# A nanobody interface with a DUF3127 domain-containing protein

A surface that mixes oily side chains with charged ones poses a double problem. A binder must cover the hydrophobic groups closely, yet avoid stripping water from their polar neighbors without offering hydrogen bonds or opposite charges in return. Here the surface belonged to a DUF3127 domain-containing protein, possibly a single domain of it, and the binder was a nanobody (VHH). All structures and outcomes described were computed, and none was measured in an experiment.

Target sequence: MEIKGRISWVGEIQETGKENRVSFEVTELEGTYPNSLVLDIYGNEKVENFFKFNMIEDEVSVEYNSRVFTTADGRKFNNLSSWKITK

Starting nanobody: QVQLVESGGGSAQPGGSLRLSCAVSGSISKIIFMGWFRQAPGKQRELVARILYDNDRANYADSVKGRFTISRDNGWNTVYLQSNSLKPEDSAVYYCNVYGVRSSSATSPLYWGQGTQVTVSS

Structure prediction before any mutation:
């Protein structure tokens, strides 16, 4: 799956004890109500590379996977993970 | 260990200027970014400015754009925040941080300074 837009928000790095994680938002450039997604990056090297090459307001194409995370009590959440960012 | 030492805080009049400094010491082999955050009493900590070390690109909170400038020295381990046209709403504790690679570890920790107070008279 792919979204094209500008990086409209960058979250704080979360240190989970095992590996770093960061979230960022991509907002589509056109339309009265442009679509937006919050996407996650997992892994120390992937988080490093995100900050080396990307910044808020960059125009990007992001390829991502969607997985359902189910909690122990059965609640379901969409997890959108970025695996490729191009300019 | 990695330590951050902030300096340059203090009191200013509205319209005045302060220059904050933050020096990194310890076992860090590569800096990815350094930044400044601030926290006023009763508010959440907010990003003020961040500078990326690979290309010196910087981003700023909207509330400080055009008034504050982040920069770093050529020696790599010190970041500055030139804070001009100060307003009472800029009063906060200012924290620097560094995100980088430790010399002997696969981990990429985020380190924070202890903070420096900036107070702008009303």
């Amino acid at each position: 799956m792919e979204i094209k837009g500008r990086i409209s928000w960058v979250g704080e790095i979360q240190e989970t004890g095992k590996e770093n994680r960061v979230s960022f938002e991509v907002t589509e450039l056109e339309g009265t109500y442009p679509n937006s997604l919050v996407l996650d990056i997992y892994g120390n090297e992937k988080v490093e590379n995100f900050f080396k090459f990307n910044m808020i307001e960059d125009e990007v194409s992001v390829e991502y996977n969607s997985r359902v995370f189910t909690t122990a009590d059965g609640r379901k959440f969409n997890n959108l993970s970025s695996w490729k960012i191009t300019k | 260990q990695v330590q951050l030492v902030e300096s340059g805080g203090g009191s200013a009049q509205p319209g005045g200027s302060l220059r904050l400094s933050c020096a990194v010491s310890g076992s860090i082999s590569k800096i990815i970014f350094m930044g400044w955050f601030r926290q006023a009493p009763g508010k959440q900590r907010e990003l003020v400015a961040r500078i990326l070390y690979d290309n010196d690109r910087a981003n700023y909170a909207d509330s400080v754009k055009g008034r504050f400038t982040i920069s770093r020295d050529n020696g790599w381990n010190t970041v500055y925040l030139q804070s001009n046209s100060l307003k009472p709403e800029d009063s906060a504790v200012y924290y620097c941080n560094v995100y980088g690679v430790r010399s002997s570890s696969a981990t990429s920790p985020l380190y924070w300074g202890q903070g420096t107070q900036v107070t702008v008279s009303s």

Numbering runs sequentially along each chain and follows no antibody scheme. Every replacement was made in the nanobody, and each variant was built on and compared with the best design so far, called the reference.

## CDR1 and CDR2 at the target's Phe51 and Lys52

The first variant was Phe33→Tyr + Arg50→His. In CDR1, Phe33 rested against the target's Ile13 and Phe51, while Arg50 of CDR2 grazed Val10 and Phe51. The pair was predicted to diminish binding sharply, and no reliable binding arrangement emerged. A hydroxyl may have been unwelcome among hydrophobic neighbors, or histidine may have lacked arginine's reach.

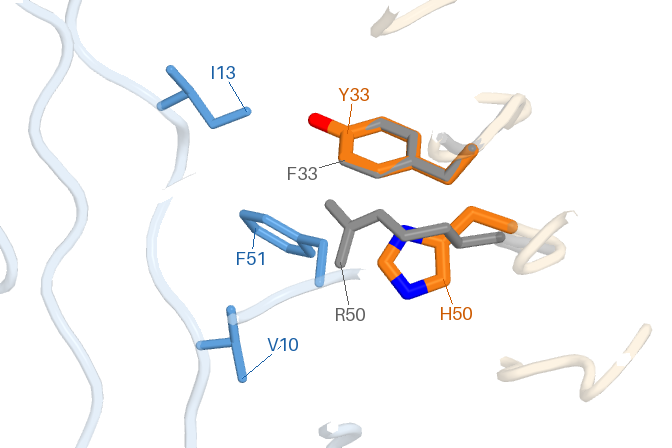
Phe33→Tyr + Arg50→His, overlaid on the reference near target Val10, Ile13 and Phe51, with old side chains gray, new ones orange and target residues blue. In every panel, a dashed line is a polar contact in that particular model; the discussion ignores those that don't recur across predictions.

Next came Asp54→Glu + Ala106→Thr. Asp54 in CDR2 only brushed the target's Lys52, and Ala106 in CDR3 had no steady partner. This variant ranked higher and became the reference. Glu54 now lay against Lys52 and Thr106 lightly touched target Asn44, although the salt bridge from framework Arg45 to target Glu12 disappeared. The extra methylene of glutamate plausibly helped it reach the lysine, but the threonine may also have contributed.

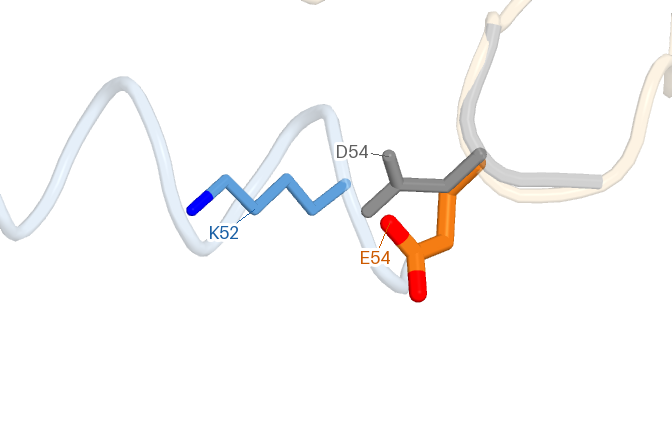
Asp54→Glu beside target Lys52.

Phe33→Met + Glu54→Phe + Tyr99→Gly altered that Lys52 contact, the ring against target Ile13 and Phe51, and a CDR3 tyrosine lying on target Ile13, Val47 and Glu48. It ranked far lower, and its position on the target was uncertain. Glycine left no side chain at 99 and methionine lacked the flat face of Phe33, so lost hydrophobic cover was a likely cause.

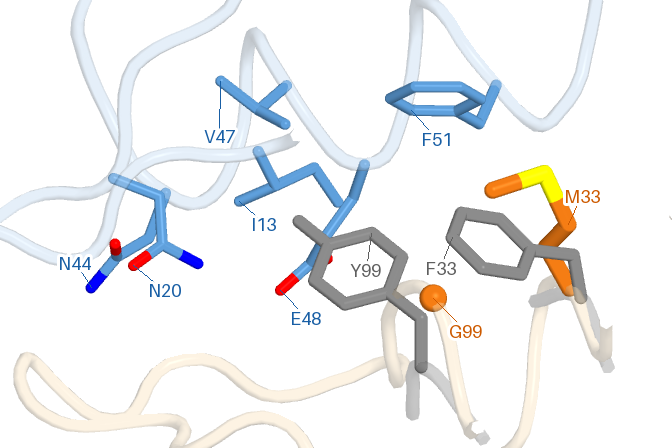
Tyr99→Gly and Phe33→Met, overlaid on the reference near target Ile13, Val47, Glu48 and Phe51.

## The contacts around the target's helical Glu48

In Tyr99→Leu + Ser108→Ala, the tyrosine was exchanged together with a CDR3 serine that touched and hydrogen-bonded to target Glu48, and whose backbone bonded to Asn20. Predicted binding fell steeply. Leu99 kept the target's Ile13 but no longer reached Val47 or Glu48. Ala108 retained the backbone bond and still touched Glu48, but had no hydroxyl to bond with it. Both the shorter reach and the missing hydrogen bond probably mattered.

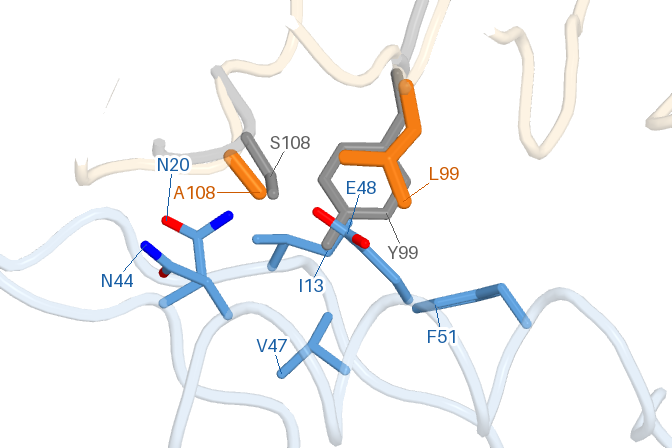
Tyr99→Leu + Ser108→Ala among target Ile13, Asn20, Val47 and Glu48.

Ile32→Val + Tyr99→Arg paired another replacement of the tyrosine with one in CDR1, where Ile32 sat against the target's helical Glu48, Phe51 and Lys52. The variant ranked much lower and could not be placed with confidence. Arginine might seem a match for Glu48, but it would also bring a charge against Ile13 and Val47, while valine offered less surface than isoleucine.

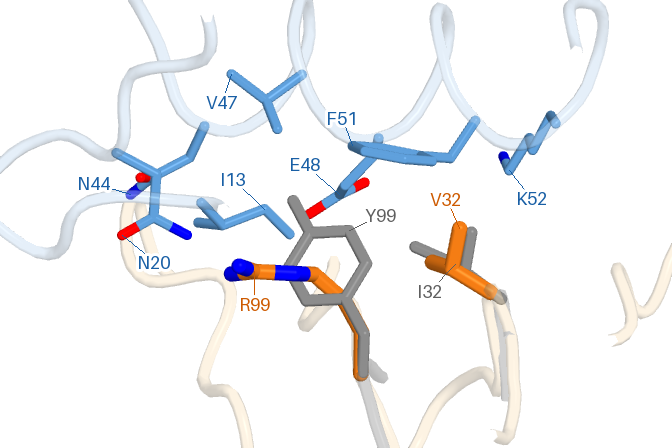
Ile32→Val + Tyr99→Arg, overlaid on the reference near target Ile13, Val47, Glu48, Phe51 and Lys52.

The same isoleucine was replaced in Ile32→Leu + Arg50→His, along with the arginine, which in this reference lay against target Phe51. A large drop in binding was predicted, with no dependable model of the complex. Leucine matches isoleucine in size but branches farther from the backbone, so shape may have mattered. The histidine, already seen in an unfavorable variant, could equally have been responsible.

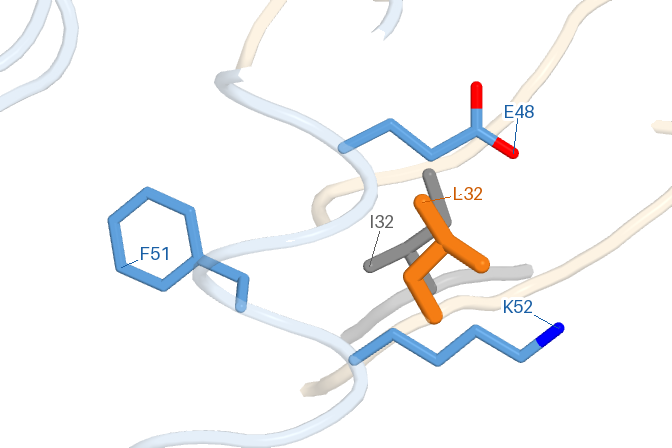
Ile32→Leu beside target Glu48, Phe51 and Lys52.

Ile32→Leu + Ser108→Asn changed residues that both touched target Glu48, the serine through a hydrogen bond as well. This combination also ranked far below the reference and lacked a well-defined pose. Asparagine can donate hydrogen bonds, but its larger amide may not have fitted where the hydroxyl did. Its effect could not be separated from that of Leu32.

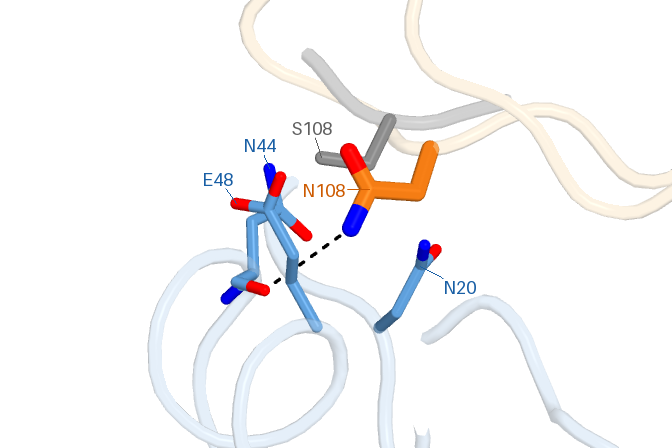
Ser108→Asn beside target Asn20, Asn44 and Glu48.

## The CDR2 rim and the hydrophobic center

Glu54→Lys + Arg57→His + Ala58→Asn lay wholly within CDR2. Glu54 touched the target's Lys52, and Ala58 skimmed Met55. Arg57 leaned on Met55 and formed a salt bridge with Asp58 on a target strand, though it also came near the positive Lys87. The replacements were predicted to diminish binding greatly, leaving the docking unresolved. Lysine would put like charges together at Lys52, and the shorter, mostly neutral histidine would be a poor partner for Asp58.

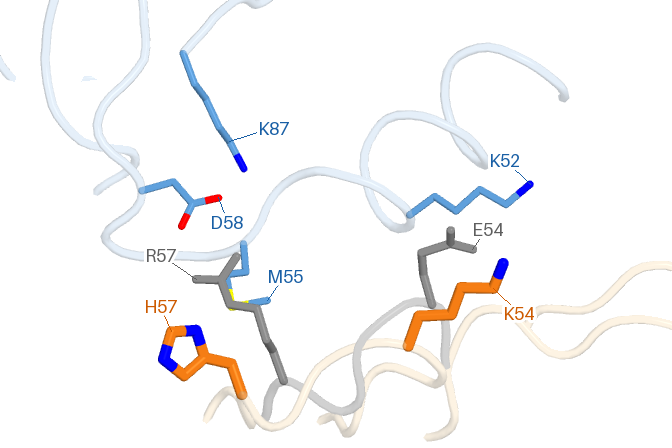
Arg57→His and Glu54→Lys near target Lys52, Met55, Asp58 and Lys87.

Phe33→Leu + Leu110→Phe exchanged side chains that both touched target Ile13. Phe33 also met Phe51, and the backbone of Leu110 in CDR3 hydrogen-bonded to target Glu15. The result ranked far lower, with no trustworthy placement. Both positions stayed hydrophobic, which suggested that size and shape counted too: leucine may have underfilled one space, or phenylalanine crowded the other.

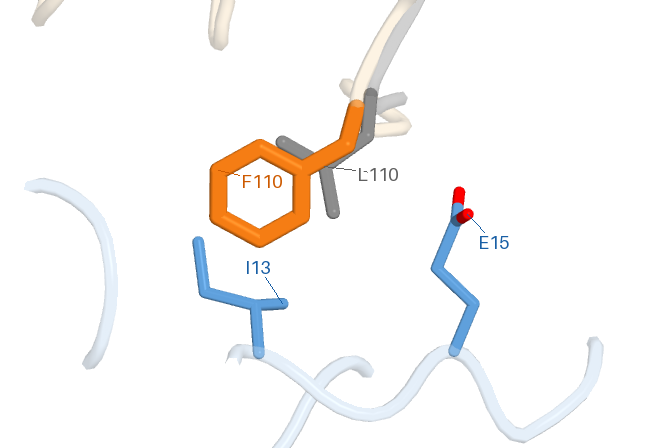
Leu110→Phe, overlaid on the reference near target Ile13 and Glu15.

Arg50→Lys + Arg57→Ile + Ser108→Thr involved the contact with target Phe51, the salt bridge to Asp58 and the hydrogen bond to Glu48, respectively. Computed binding was much weaker, and the nanobody found no settled position. Isoleucine could not form the salt bridge. Lysine kept a charge and threonine a hydroxyl, but their altered shapes may have added to the loss.

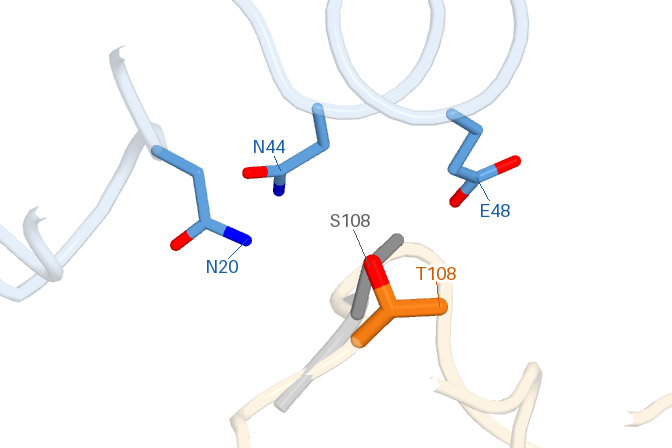
Ser108→Thr, overlaid on the reference near target Asn20, Asn44 and Glu48.

Phe33→Tyr + Tyr99→Asp changed the aromatic residues that together covered the target's Ile13, Val47 and Phe51. The variant fell far down the ranking and gave no credible pose. Aspartate would place a negative charge by both hydrophobic side chains and the acidic Glu48, a likely penalty whatever the new hydroxyl at 33 did.

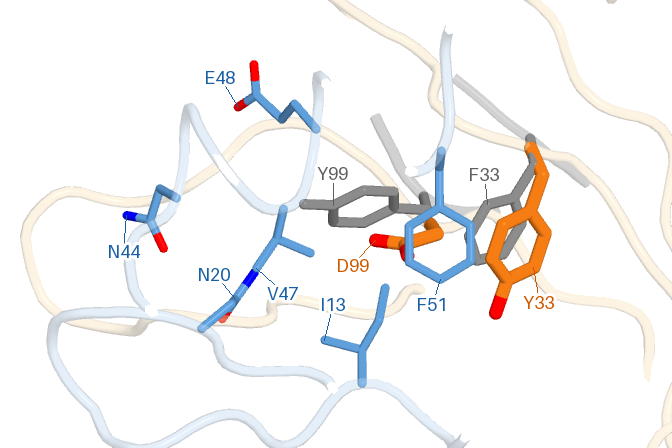
Phe33→Tyr + Tyr99→Asp, overlaid on the reference near target Ile13, Val47, Glu48 and Phe51.

With Arg50→Leu + Tyr99→Arg, an arginine left the side of target Phe51 and another took the tyrosine's place over Ile13, Val47 and Glu48. This too was predicted to diminish binding severely, and the geometry of the complex remained in doubt. Position 99 had now done badly with either charge, consistent with a need for a nonpolar ring, although it had never been changed alone.

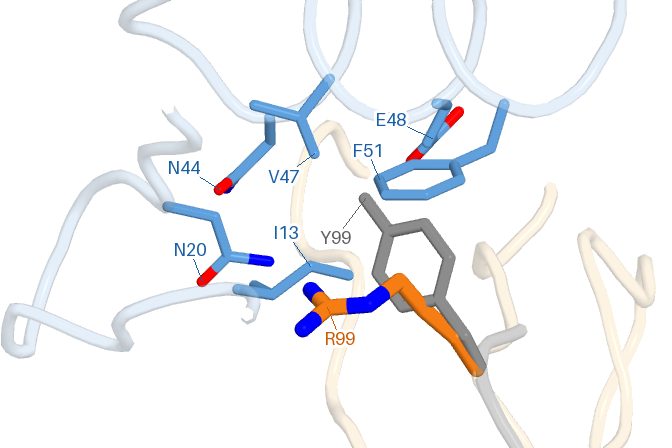
Tyr99→Arg, overlaid on the reference near target Ile13, Val47, Glu48 and Phe51.

## CDR3 along the target's Glu15 and Asn20

Gly100→Ala + Pro109→Arg changed a glycine with no steady target contact and a proline that just grazed target Glu15. The pair was predicted to boost binding and was carried forward in the new reference. Arg109 hydrogen-bonded to target Asn20, as did Tyr99, and the salt bridge from Arg45 to target Glu12 returned. A long hydrogen-bond donor probably suited these polar target loops better than proline. Ala100 still had no steady partner, so any contribution from it was presumably indirect.

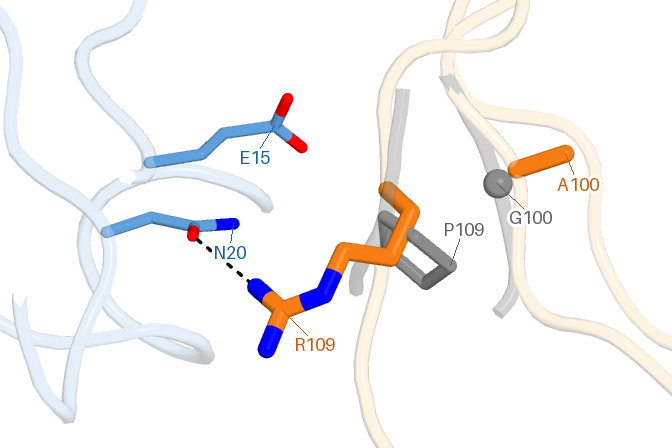
Gly100→Ala + Pro109→Arg near target Glu15 and Asn20.

Leu52→Val + Tyr99→Phe + Leu110→Asn followed. Leu52 in CDR2 touched the target's Met55, and Tyr99 lay on Ile13, Val47 and Glu48 while bonding to Asn20. Leu110 touched Ile13 and Glu15, bonding to the latter through its backbone. This variant ranked higher, and all three replacements joined the reference.

Val52 now met the target's Lys52. Phe99 still covered Ile13 and Val47, suggesting that the ring mattered more than the hydroxyl. Asn110 kept the backbone bond to Glu15 and added a side-chain bond, a plausible advantage beside an acidic residue. Elsewhere, the nanobody's Asn55 bonded to the backbone of target Lys52, Ser108 gained a further bond to Asn20 and Arg109 settled against Glu15, while Ile32 left Phe51. With so much rearrangement, no single replacement could take the credit.

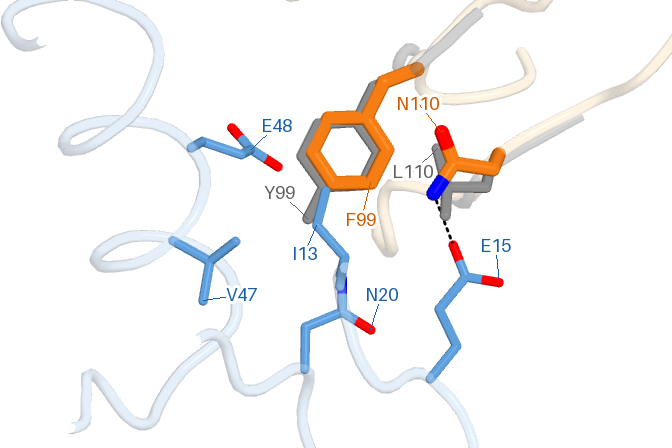
Tyr99→Phe and Leu110→Asn among target Ile13, Glu15, Asn20, Val47 and Glu48.

Ala58→Thr + Arg109→Ser + Asn110→Leu altered a faint contact with target Met55, the arginine's contacts with Glu15 and Asn20, and the asparagine's bonding to Glu15. The variant ranked lower. Thr58 remained marginal, and Ser109 only brushed Glu15, with no bond to Asn20. Leu110 lay against Ile13 and Glu15 but offered only its backbone bond. The nanobody's Ile32 and Phe99 gained contact with target Lys52 and Glu48, respectively, which apparently did not repay the lost hydrogen bonds.

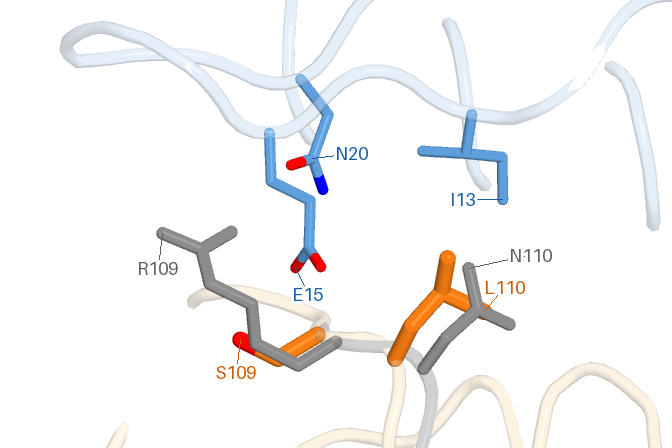
Asn110→Leu and Arg109→Ser near target Ile13, Glu15 and Asn20.

Ile32→His + Arg109→Tyr replaced the isoleucine, by now resting only on target Glu48, and the arginine at Glu15 and Asn20. It was predicted to diminish binding substantially. His32 still touched Glu48, but Tyr109 scarcely met Glu15 and made no bond to Asn20. Also gone were a salt bridge from the nanobody's Lys30 to Glu48, the bond from Asn55 to target Lys52, and the extra bond from Ser108 to Asn20. Phe99 gained contact with Glu48, and Asn110 with Ile13. The new rings may have shifted the loops enough to disturb the surrounding polar contacts.

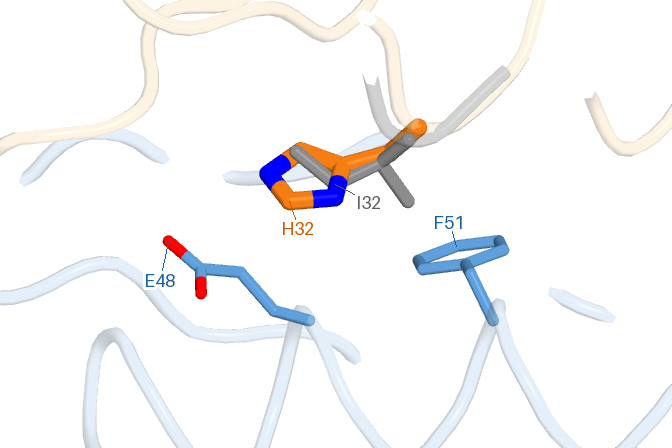
Ile32→His beside target Glu48 and Phe51.

## What the site asks of a binder

The best design overall carried Leu52→Val + Asp54→Glu + Tyr99→Phe + Gly100→Ala + Ala106→Thr + Pro109→Arg + Leu110→Asn. It ranked far higher than the starting nanobody, and its interface was predicted with confidence.

Final nanobody: QVQLVESGGGSAQPGGSLRLSCAVSGSISKIIFMGWFRQAPGKQRELVARIVYENDRANYADSVKGRFTISRDNGWNTVYLQSNSLKPEDSAVYYCNVFAVRSSSTTSRNYWGQGTQVTVSS

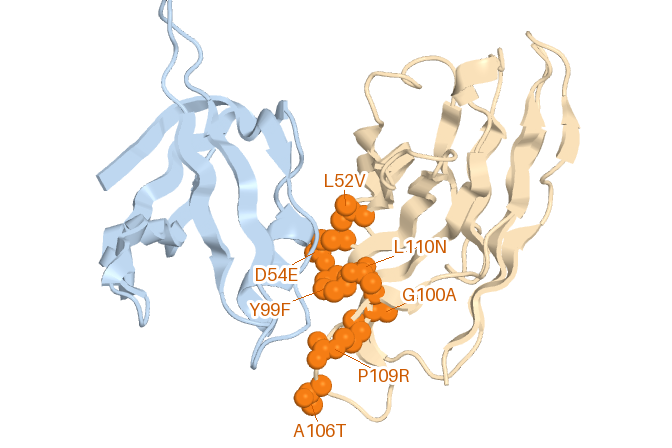
The final complex, with the target pale blue, the nanobody pale orange and the side chains that differ from the start shown as orange spheres.

Because replacements always came in groups, the preferences at single positions remain inferences. At the center, the predictions favored aromatic cover for the target's Ile13, Val47 and Phe51, supplied by the nanobody's Phe33 and Phe99. They also favored keeping Ile32 against target Glu48 and Arg50 against Phe51.

Around that center, they favored polar side chains of suitable length. In CDR3, these were a small hydroxyl at 108 for target Glu48 and Asn20, arginine at 109 for Asn20 and Glu15, and asparagine at 110 for Glu15. In CDR2, Val52, Glu54 and Asn55 met target Lys52, Asn59 lay against Met55 and Ile56, and Arg57 paired with Asp58. Salt bridges from Lys30 to target Glu48 and from Arg45 to Glu12 completed the rim.

The predictions weighed against designs with a charged or nonaromatic residue at 99, lysine at 54 facing the target's Lys52, or side chains that gave up the polar contacts at 57, 108 and 109. Even conservative replacements at 32, 33, 50 and 108 appeared only in variants that ranked far lower.